# Changing a minibinder against a DUF2141 domain-containing protein

The target is a DUF2141 domain-containing protein from Alphaproteobacteria.

Target sequence: MKIRVITLTILFLLSIRDLHAGKIKIMITNIQEEKGTIHYGVYNSAENFPKEKGKIYGGYMNVSEVIKNGLVISNLDEAYYAVAVYHDKNLNNQFDSFFSIPTESYGFSKNAPVFLGPPKFEDASFFVGESEEVELKIELR

Starting binder sequence: SEEEERKVKETIALRYQLIQMKKDAERGAEMYEEKAGEGDEEARERYRRVRDKLRRLREEIERALENPPETAEEAMRMLFKYLGKMFIIQAEA

Every structure and binding outcome here is a computed prediction, with no affinity measurement behind it.

## Round 1: D24V + Q90Y

With D24V + Q90Y, computed binding falls far below that of the starting design, our first template. In the template, the binder's Asp24, on helix 1, forms a salt bridge with target Arg141 and hydrogen-bonds to the backbone of target Val114. Its Gln90, on helix 3, rests against target Phe115. The variant cannot be placed reliably. Valine's side chain can make neither polar bond, a plausible cost, but the tyrosine may share the blame.

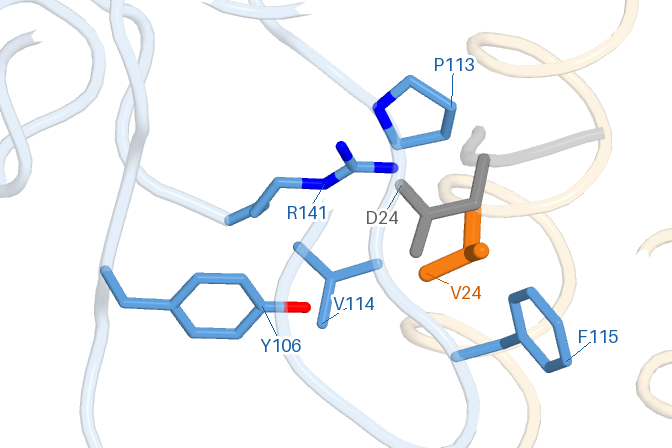
D24V near target Val114 and Arg141, with the old side chain gray, the new one orange and target residues blue. Dashes in these pictures mark polar contacts in a single prediction; a bond that most other predictions lack is treated as absent in the text.

## Round 2: Q17E + Q20E

Q17E + Q20E sends computed binding sharply down. On binder helix 1, Gln17 only grazes target Pro102, while Gln20 lies against target Arg141. Glutamate beside arginine might look attractive, yet no dependable complex emerges. Charged groups are costly to strip of water, which may matter here, though the two changes cannot be separated.

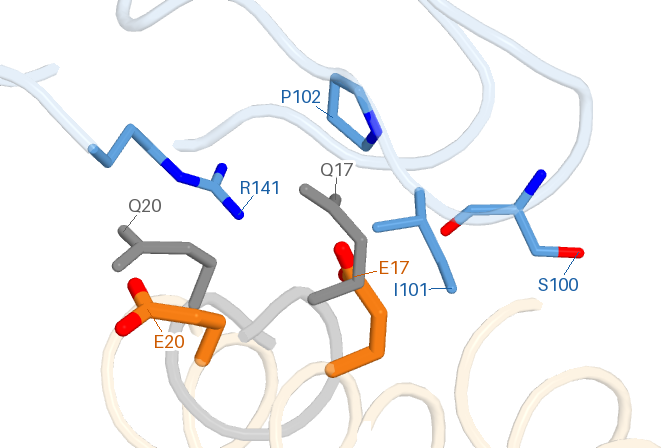
Q17E + Q20E with target Pro102 and Arg141.

## Round 3: Y16E

Computed binding drops steeply with Y16E. The binder's Tyr16 packs against target Arg141, and with glutamate in its place the binding arrangement becomes uncertain. This single change suggests that the ring's broad surface offers something a negative charge cannot replace.

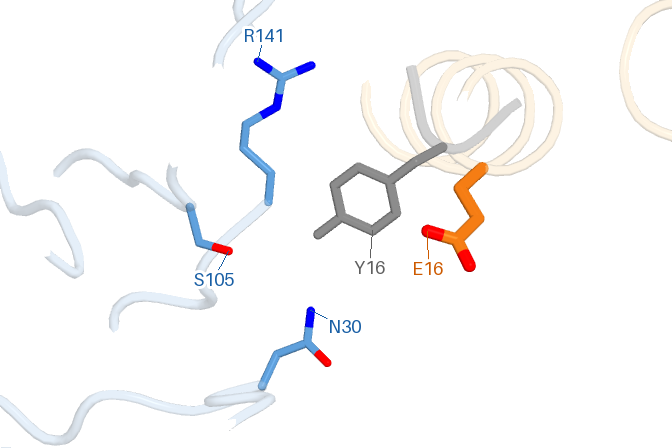
Y16E beside target Asn30, Ser105 and Arg141.

## Round 4: G28D + M86E

G28D + M86E takes computed binding a long way down. Binder Gly28 sits at the edge of contact with target Pro113 and Phe115, and binder Met86 leans on that same phenylalanine. The variant has no trustworthy placement. Both changes bring charge toward a nonpolar patch, so either could be responsible. The starting design remains the template.

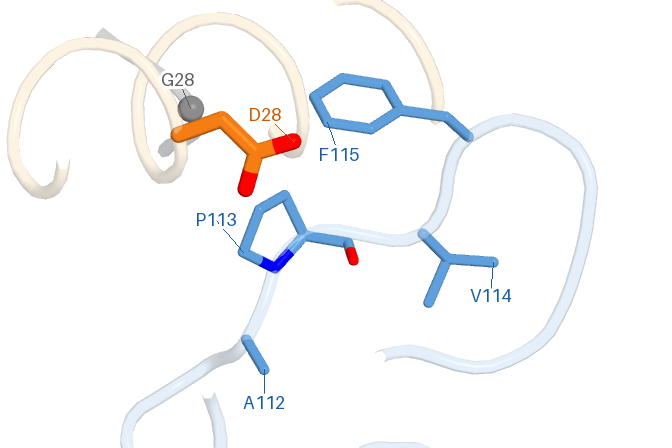
G28D, overlaid on the earlier design's pose, near target Pro113 and Phe115.

## Round 5: R27L + F87I

Computed binding goes up with R27L + F87I, and the pair becomes part of the template. Binder Arg27 had a salt bridge to target Glu139 but also sat near the like charge of target Arg141. Leucine gives up both, packing against target Asn111, Pro113 and Arg141. On helix 3, Ile87 keeps phenylalanine's contact with target Leu116.

The binder also shifts, and its Gln20 gains hydrogen bonds to the backbone of target Glu104 and Arg141. Relief of repulsion is a reasonable explanation, although neither change is tested alone.

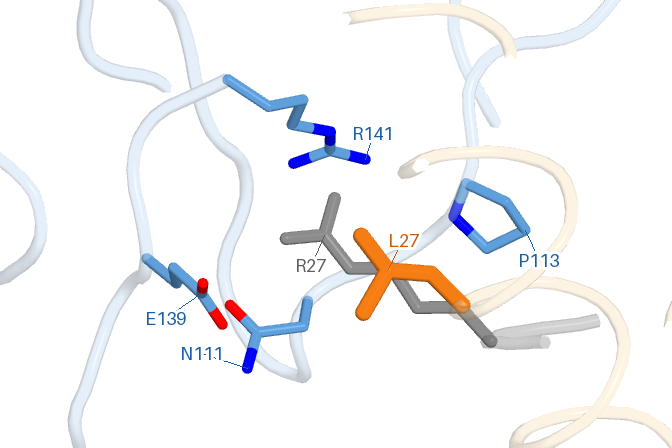
R27L among target Asn111, Pro113, Glu139 and Arg141.

## Round 6: K23H

K23H raises computed binding and is carried forward. The binder's Lys23 packed against target Glu139 and Arg141, forming a salt bridge with the former. His23 keeps only the Arg141 contact, and binder Leu27 loses touch with target Pro113. These losses do not explain the gain, but a mostly uncharged ring may be a more comfortable neighbour for arginine than lysine is.

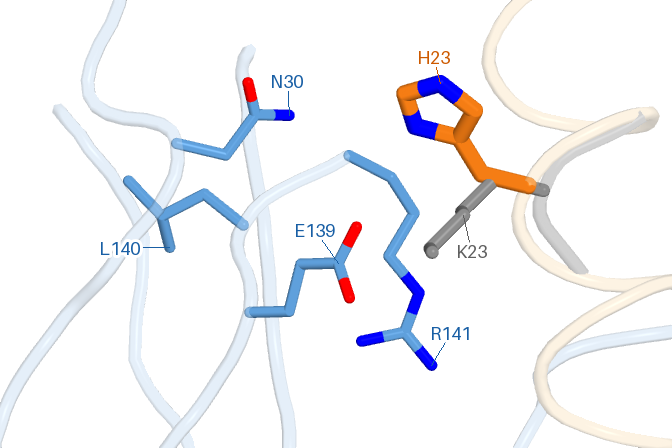
K23H beside target Glu139, Leu140 and Arg141.

## Round 7: K35N + Q90W

After K35N + Q90W, computed binding is down by a wide margin. Asparagine cannot keep the salt bridge from binder Lys35 to target Asp123, and tryptophan adds bulk where binder Gln90 meets target Phe115. The model finds no convincing complex. As in round 1, a large aromatic at position 90 accompanies a loss, but again with a second change.

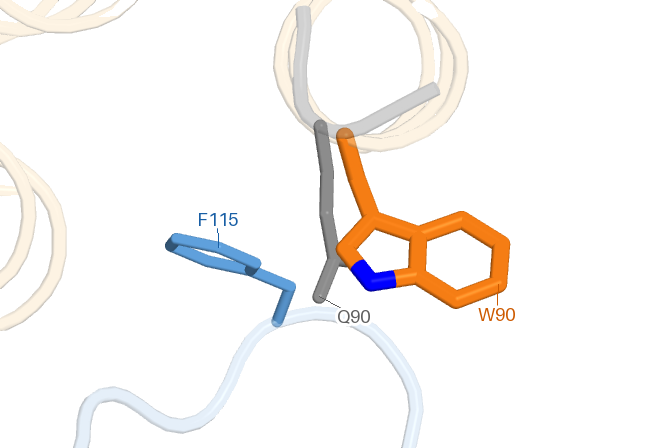
Q90W, overlaid on the earlier design's pose, beside target Phe115.

## Round 8: D24N

D24N moves computed binding up and joins the template. Binder Asn24 retains aspartate's hydrogen bonds to target Tyr106 and the Val114 backbone, while losing contact with target Pro113. The salt bridge to target Arg141 becomes a hydrogen bond. An amide can both donate and accept hydrogen bonds and costs less to bury than a charge, which may suit this partly nonpolar site.

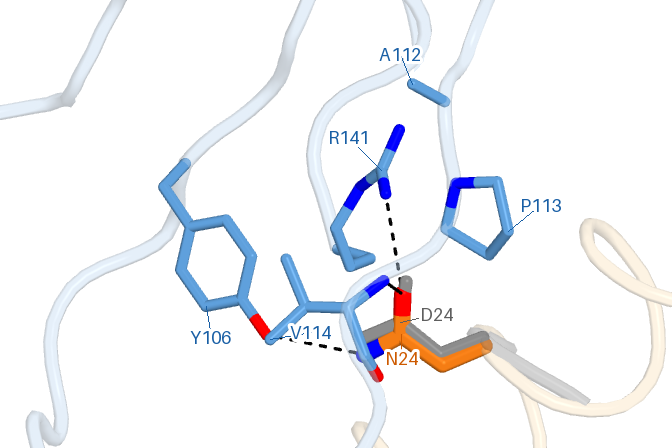
D24N among target Tyr106, Val114 and Arg141.

## Round 9: M31F + L83A

With M31F + L83A, computed binding climbs, and the template takes both changes. Binder Phe31 keeps methionine's contacts with target Pro113 and Asp123 and adds Ala112. The smaller Ala83 still reaches target Leu116.

Elsewhere, binder Tyr32 meets target Pro113 and binder Leu27 meets target Glu139. There are apparent costs too: binder Glu30 approaches the like-charged Glu139, and binder Asn24 loses its bond to the target's Val114 backbone. A flat ring against proline plausibly helps, but the credit belongs to the pair.

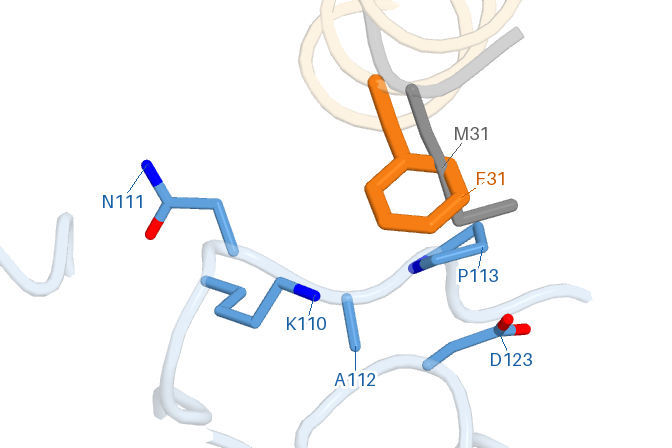
M31F against target Ala112, Pro113 and Asp123.

## Round 10: L27N + F31W

L27N + F31W pulls computed binding down heavily. Binder Asn27 hydrogen-bonds to target Arg141 but loses leucine's packing on Glu139. Binder Trp31 bonds to the backbone of target Lys110 but leaves Ala112. The binder moves, and its Gln20 parts from target Tyr106 and Arg141. The new hydrogen bonds apparently do not repay the disturbed fit.

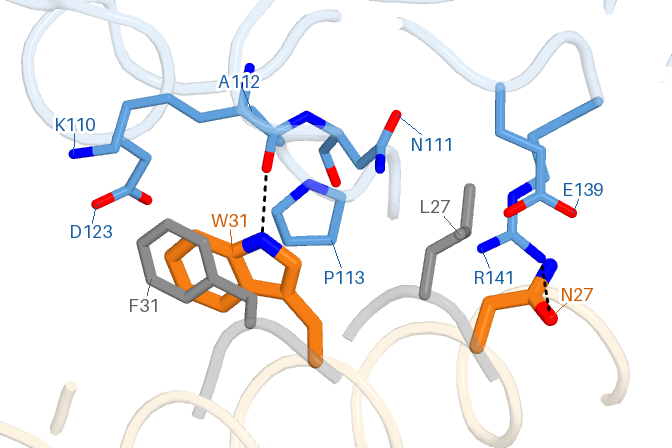
L27N + F31W with target Lys110, Pro113, Glu139 and Arg141.

## Round 11: N24I + K35E

Computed binding plunges with N24I + K35E, leaving no reliable pose. Isoleucine cannot reproduce binder Asn24's hydrogen bonds to target Tyr106 and Arg141. Binder Lys35 now only brushes target Asp123, but glutamate there could repel it. Either change may hurt, though round 1 also fits a need for polarity at position 24.

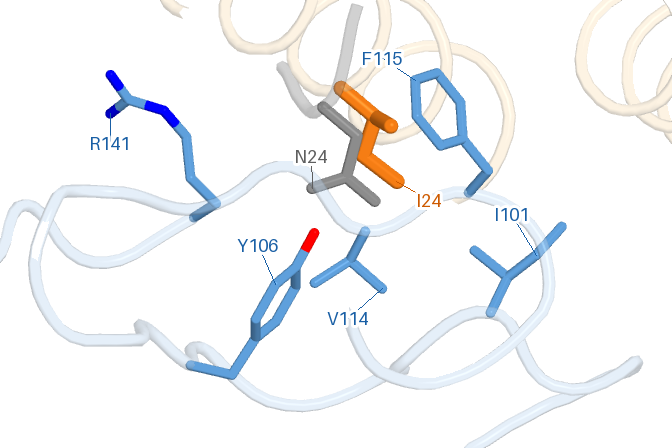
N24I near target Tyr106, Val114 and Arg141.

## Round 12: Q20F

Q20F lowers computed binding. Binder Gln20 hydrogen-bonds to the backbone of target Glu104 and Arg141 and packs against Tyr106 and Arg141. Phenylalanine touches target Pro102 and Arg141 but supplies neither bond. Because this change stands alone, it is good evidence that the amide's fit is worth more here than extra nonpolar surface.

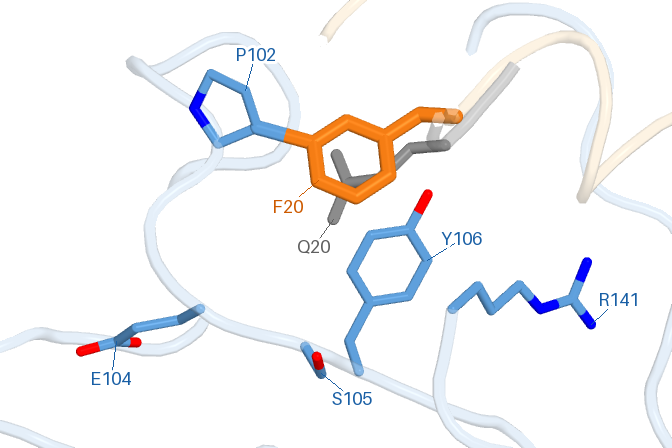
Q20F among target Pro102, Glu104, Tyr106 and Arg141.

## Round 13: Q17S + I87M

Computed binding holds about level with Q17S + I87M, so the template is kept. Binder Ser17 skims target Pro102 just as glutamine did, and binder Met87 takes over isoleucine's packing on target Leu116. Binder Leu27 picks up a contact with target Asn111. Both changed positions seem to allow some latitude.

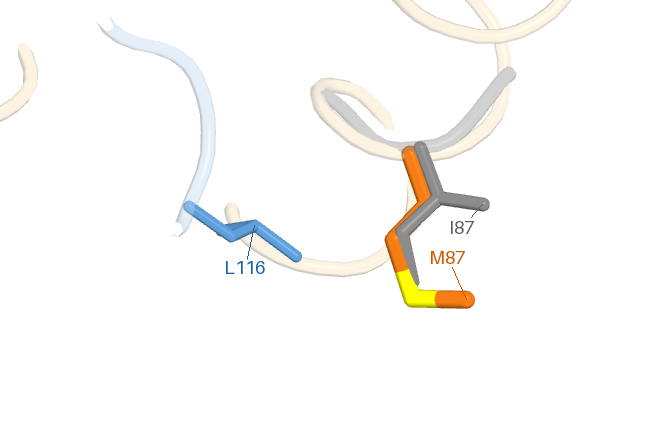
I87M against target Leu116.

## Round 14: Q20Y + F31Y

For Q20Y + F31Y, computed binding goes down a great deal. Binder Tyr31 preserves phenylalanine's packing and adds a hydrogen bond to the backbone of target Asp123. Binder Tyr20 still touches target Arg141 but loses glutamine's backbone bonds and its Tyr106 contact. Round 12 makes position 20 the likelier culprit, without clearing Tyr31.

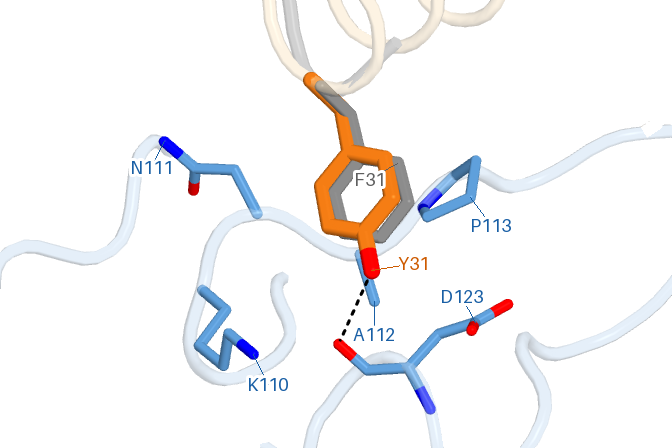
F31Y beside target Ala112, Pro113 and Asp123.

## Round 15: A13Q

A13Q leaves computed binding essentially unchanged and is not adopted. Binder Ala13 rests on target Pro102, whereas glutamine finds no lasting partner. Binder Gln20 loses its packing on target Tyr106, while binder Leu27 gains target Asn111. The alanine's contact therefore looks dispensable.

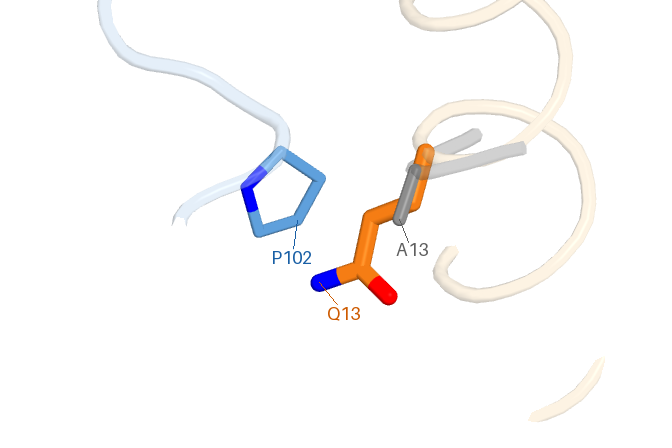
A13Q near target Pro102.

## Round 16: Q17R + Q90K

Q17R + Q90K makes little difference to computed binding, and the template stands. Binder Arg17 packs more fully on target Pro102 than glutamine did, and binder Lys90 maintains the contact with target Phe115. Binder Gln20 again slips off target Tyr106. Long, flexible side chains can pack with their carbon stems while leaving their charges in water, which may explain the tolerance.

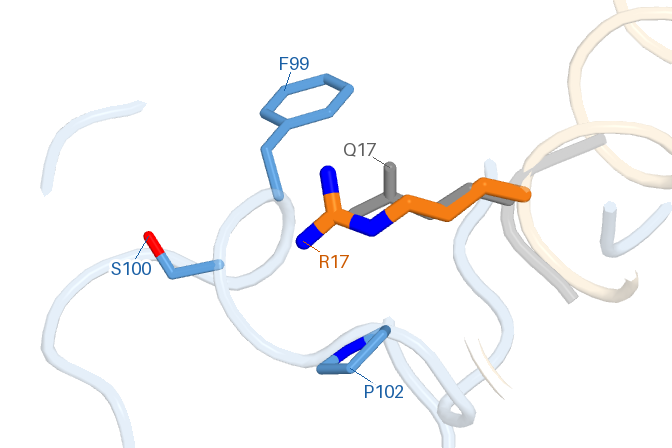
Q17R with target Phe99, Ser100 and Pro102.

## Round 17: L27R + Q90P

Computed binding goes far down with L27R + Q90P. Restoring binder Arg27 brings back the like charge beside target Arg141, this time without a salt bridge to Glu139. Binder Pro90 still touches target Phe115, but proline may distort helix 3. The binder shifts, pulling its Gln20 away from target Tyr106 and Arg141. Both changes are plausible causes.

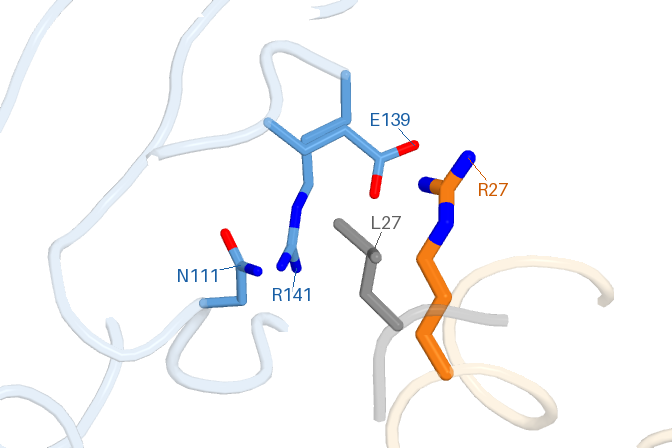
L27R near target Asn111, Glu139 and Arg141.

## Round 18: M21Y + L27Y

M21Y + L27Y brings a large fall in computed binding. Binder Tyr21 packs on target Leu116, which methionine scarcely reached, while binder Tyr27 keeps target Arg141 but loses Glu139. Binder Asn24 gains bonds to the backbone of target Val114 and Phe115. Yet the binder moves and its Gln20 loses Tyr106 and Arg141, as in rounds 10 and 17. All three rounds replace Leu27, hinting that it helps seat the helix, though each includes another change.

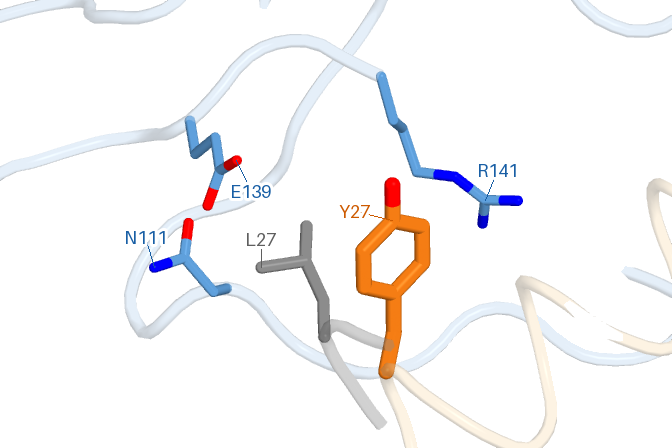
L27Y near target Asn111, Glu139 and Arg141.

## The resulting design

The best design is the template from round 9, carrying K23H + D24N + L27 in place of arginine (R27L) + M31F + L83A + F87I. Its computed binding is far above that of the start, and its interface is predicted with confidence.

Final binder sequence: SEEEERKVKETIALRYQLIQMKHNAELGAEFYEEKAGEGDEEARERYRRVRDKLRRLREEIERALENPPETAEEAMRMLFKYAGKMIIIQAEA

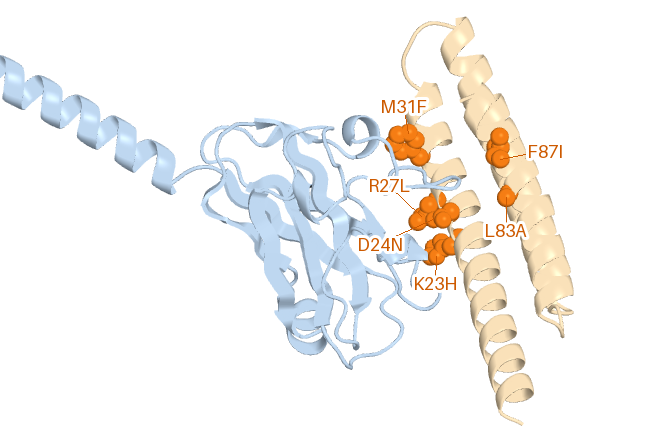
The whole final complex, with the target pale blue, the binder pale orange and side chains that differ from the start as orange spheres.

## What this target wants from a binder

The predictions favor neutral side chains on binder helix 1 around target Arg141. Gln20 offers an amide to the target's backbone, and Asn24 offers one to target Tyr106 and Arg141. His23 and Leu27 pack against target Glu139 and Arg141, with the histidine also hydrogen-bonding to Glu139 in the final model. Binder Tyr16, which ends up against target Thr103, is favored over glutamate.

The target's stretch from Ala112 to Leu116 appears to want nonpolar packing. Binder Phe31 and Tyr32 cover target Pro113, while helix 3 meets target Phe115 and Leu116 through Ala83, Met86, Ile87, Ile89 and Gln90. Binder positions 13 and 17 look permissive, and methionine at 87 and lysine at 90 seem tolerated.

The clearest things to avoid are glutamate at binder position 16 and an aromatic ring at 20. Paired changes also caution against nonpolar residues at 24, replacing Leu27, acids near target Phe115, and large rings or proline at 90. Overall, the predictions favor well-placed hydrogen bonds and snug packing over added salt bridges.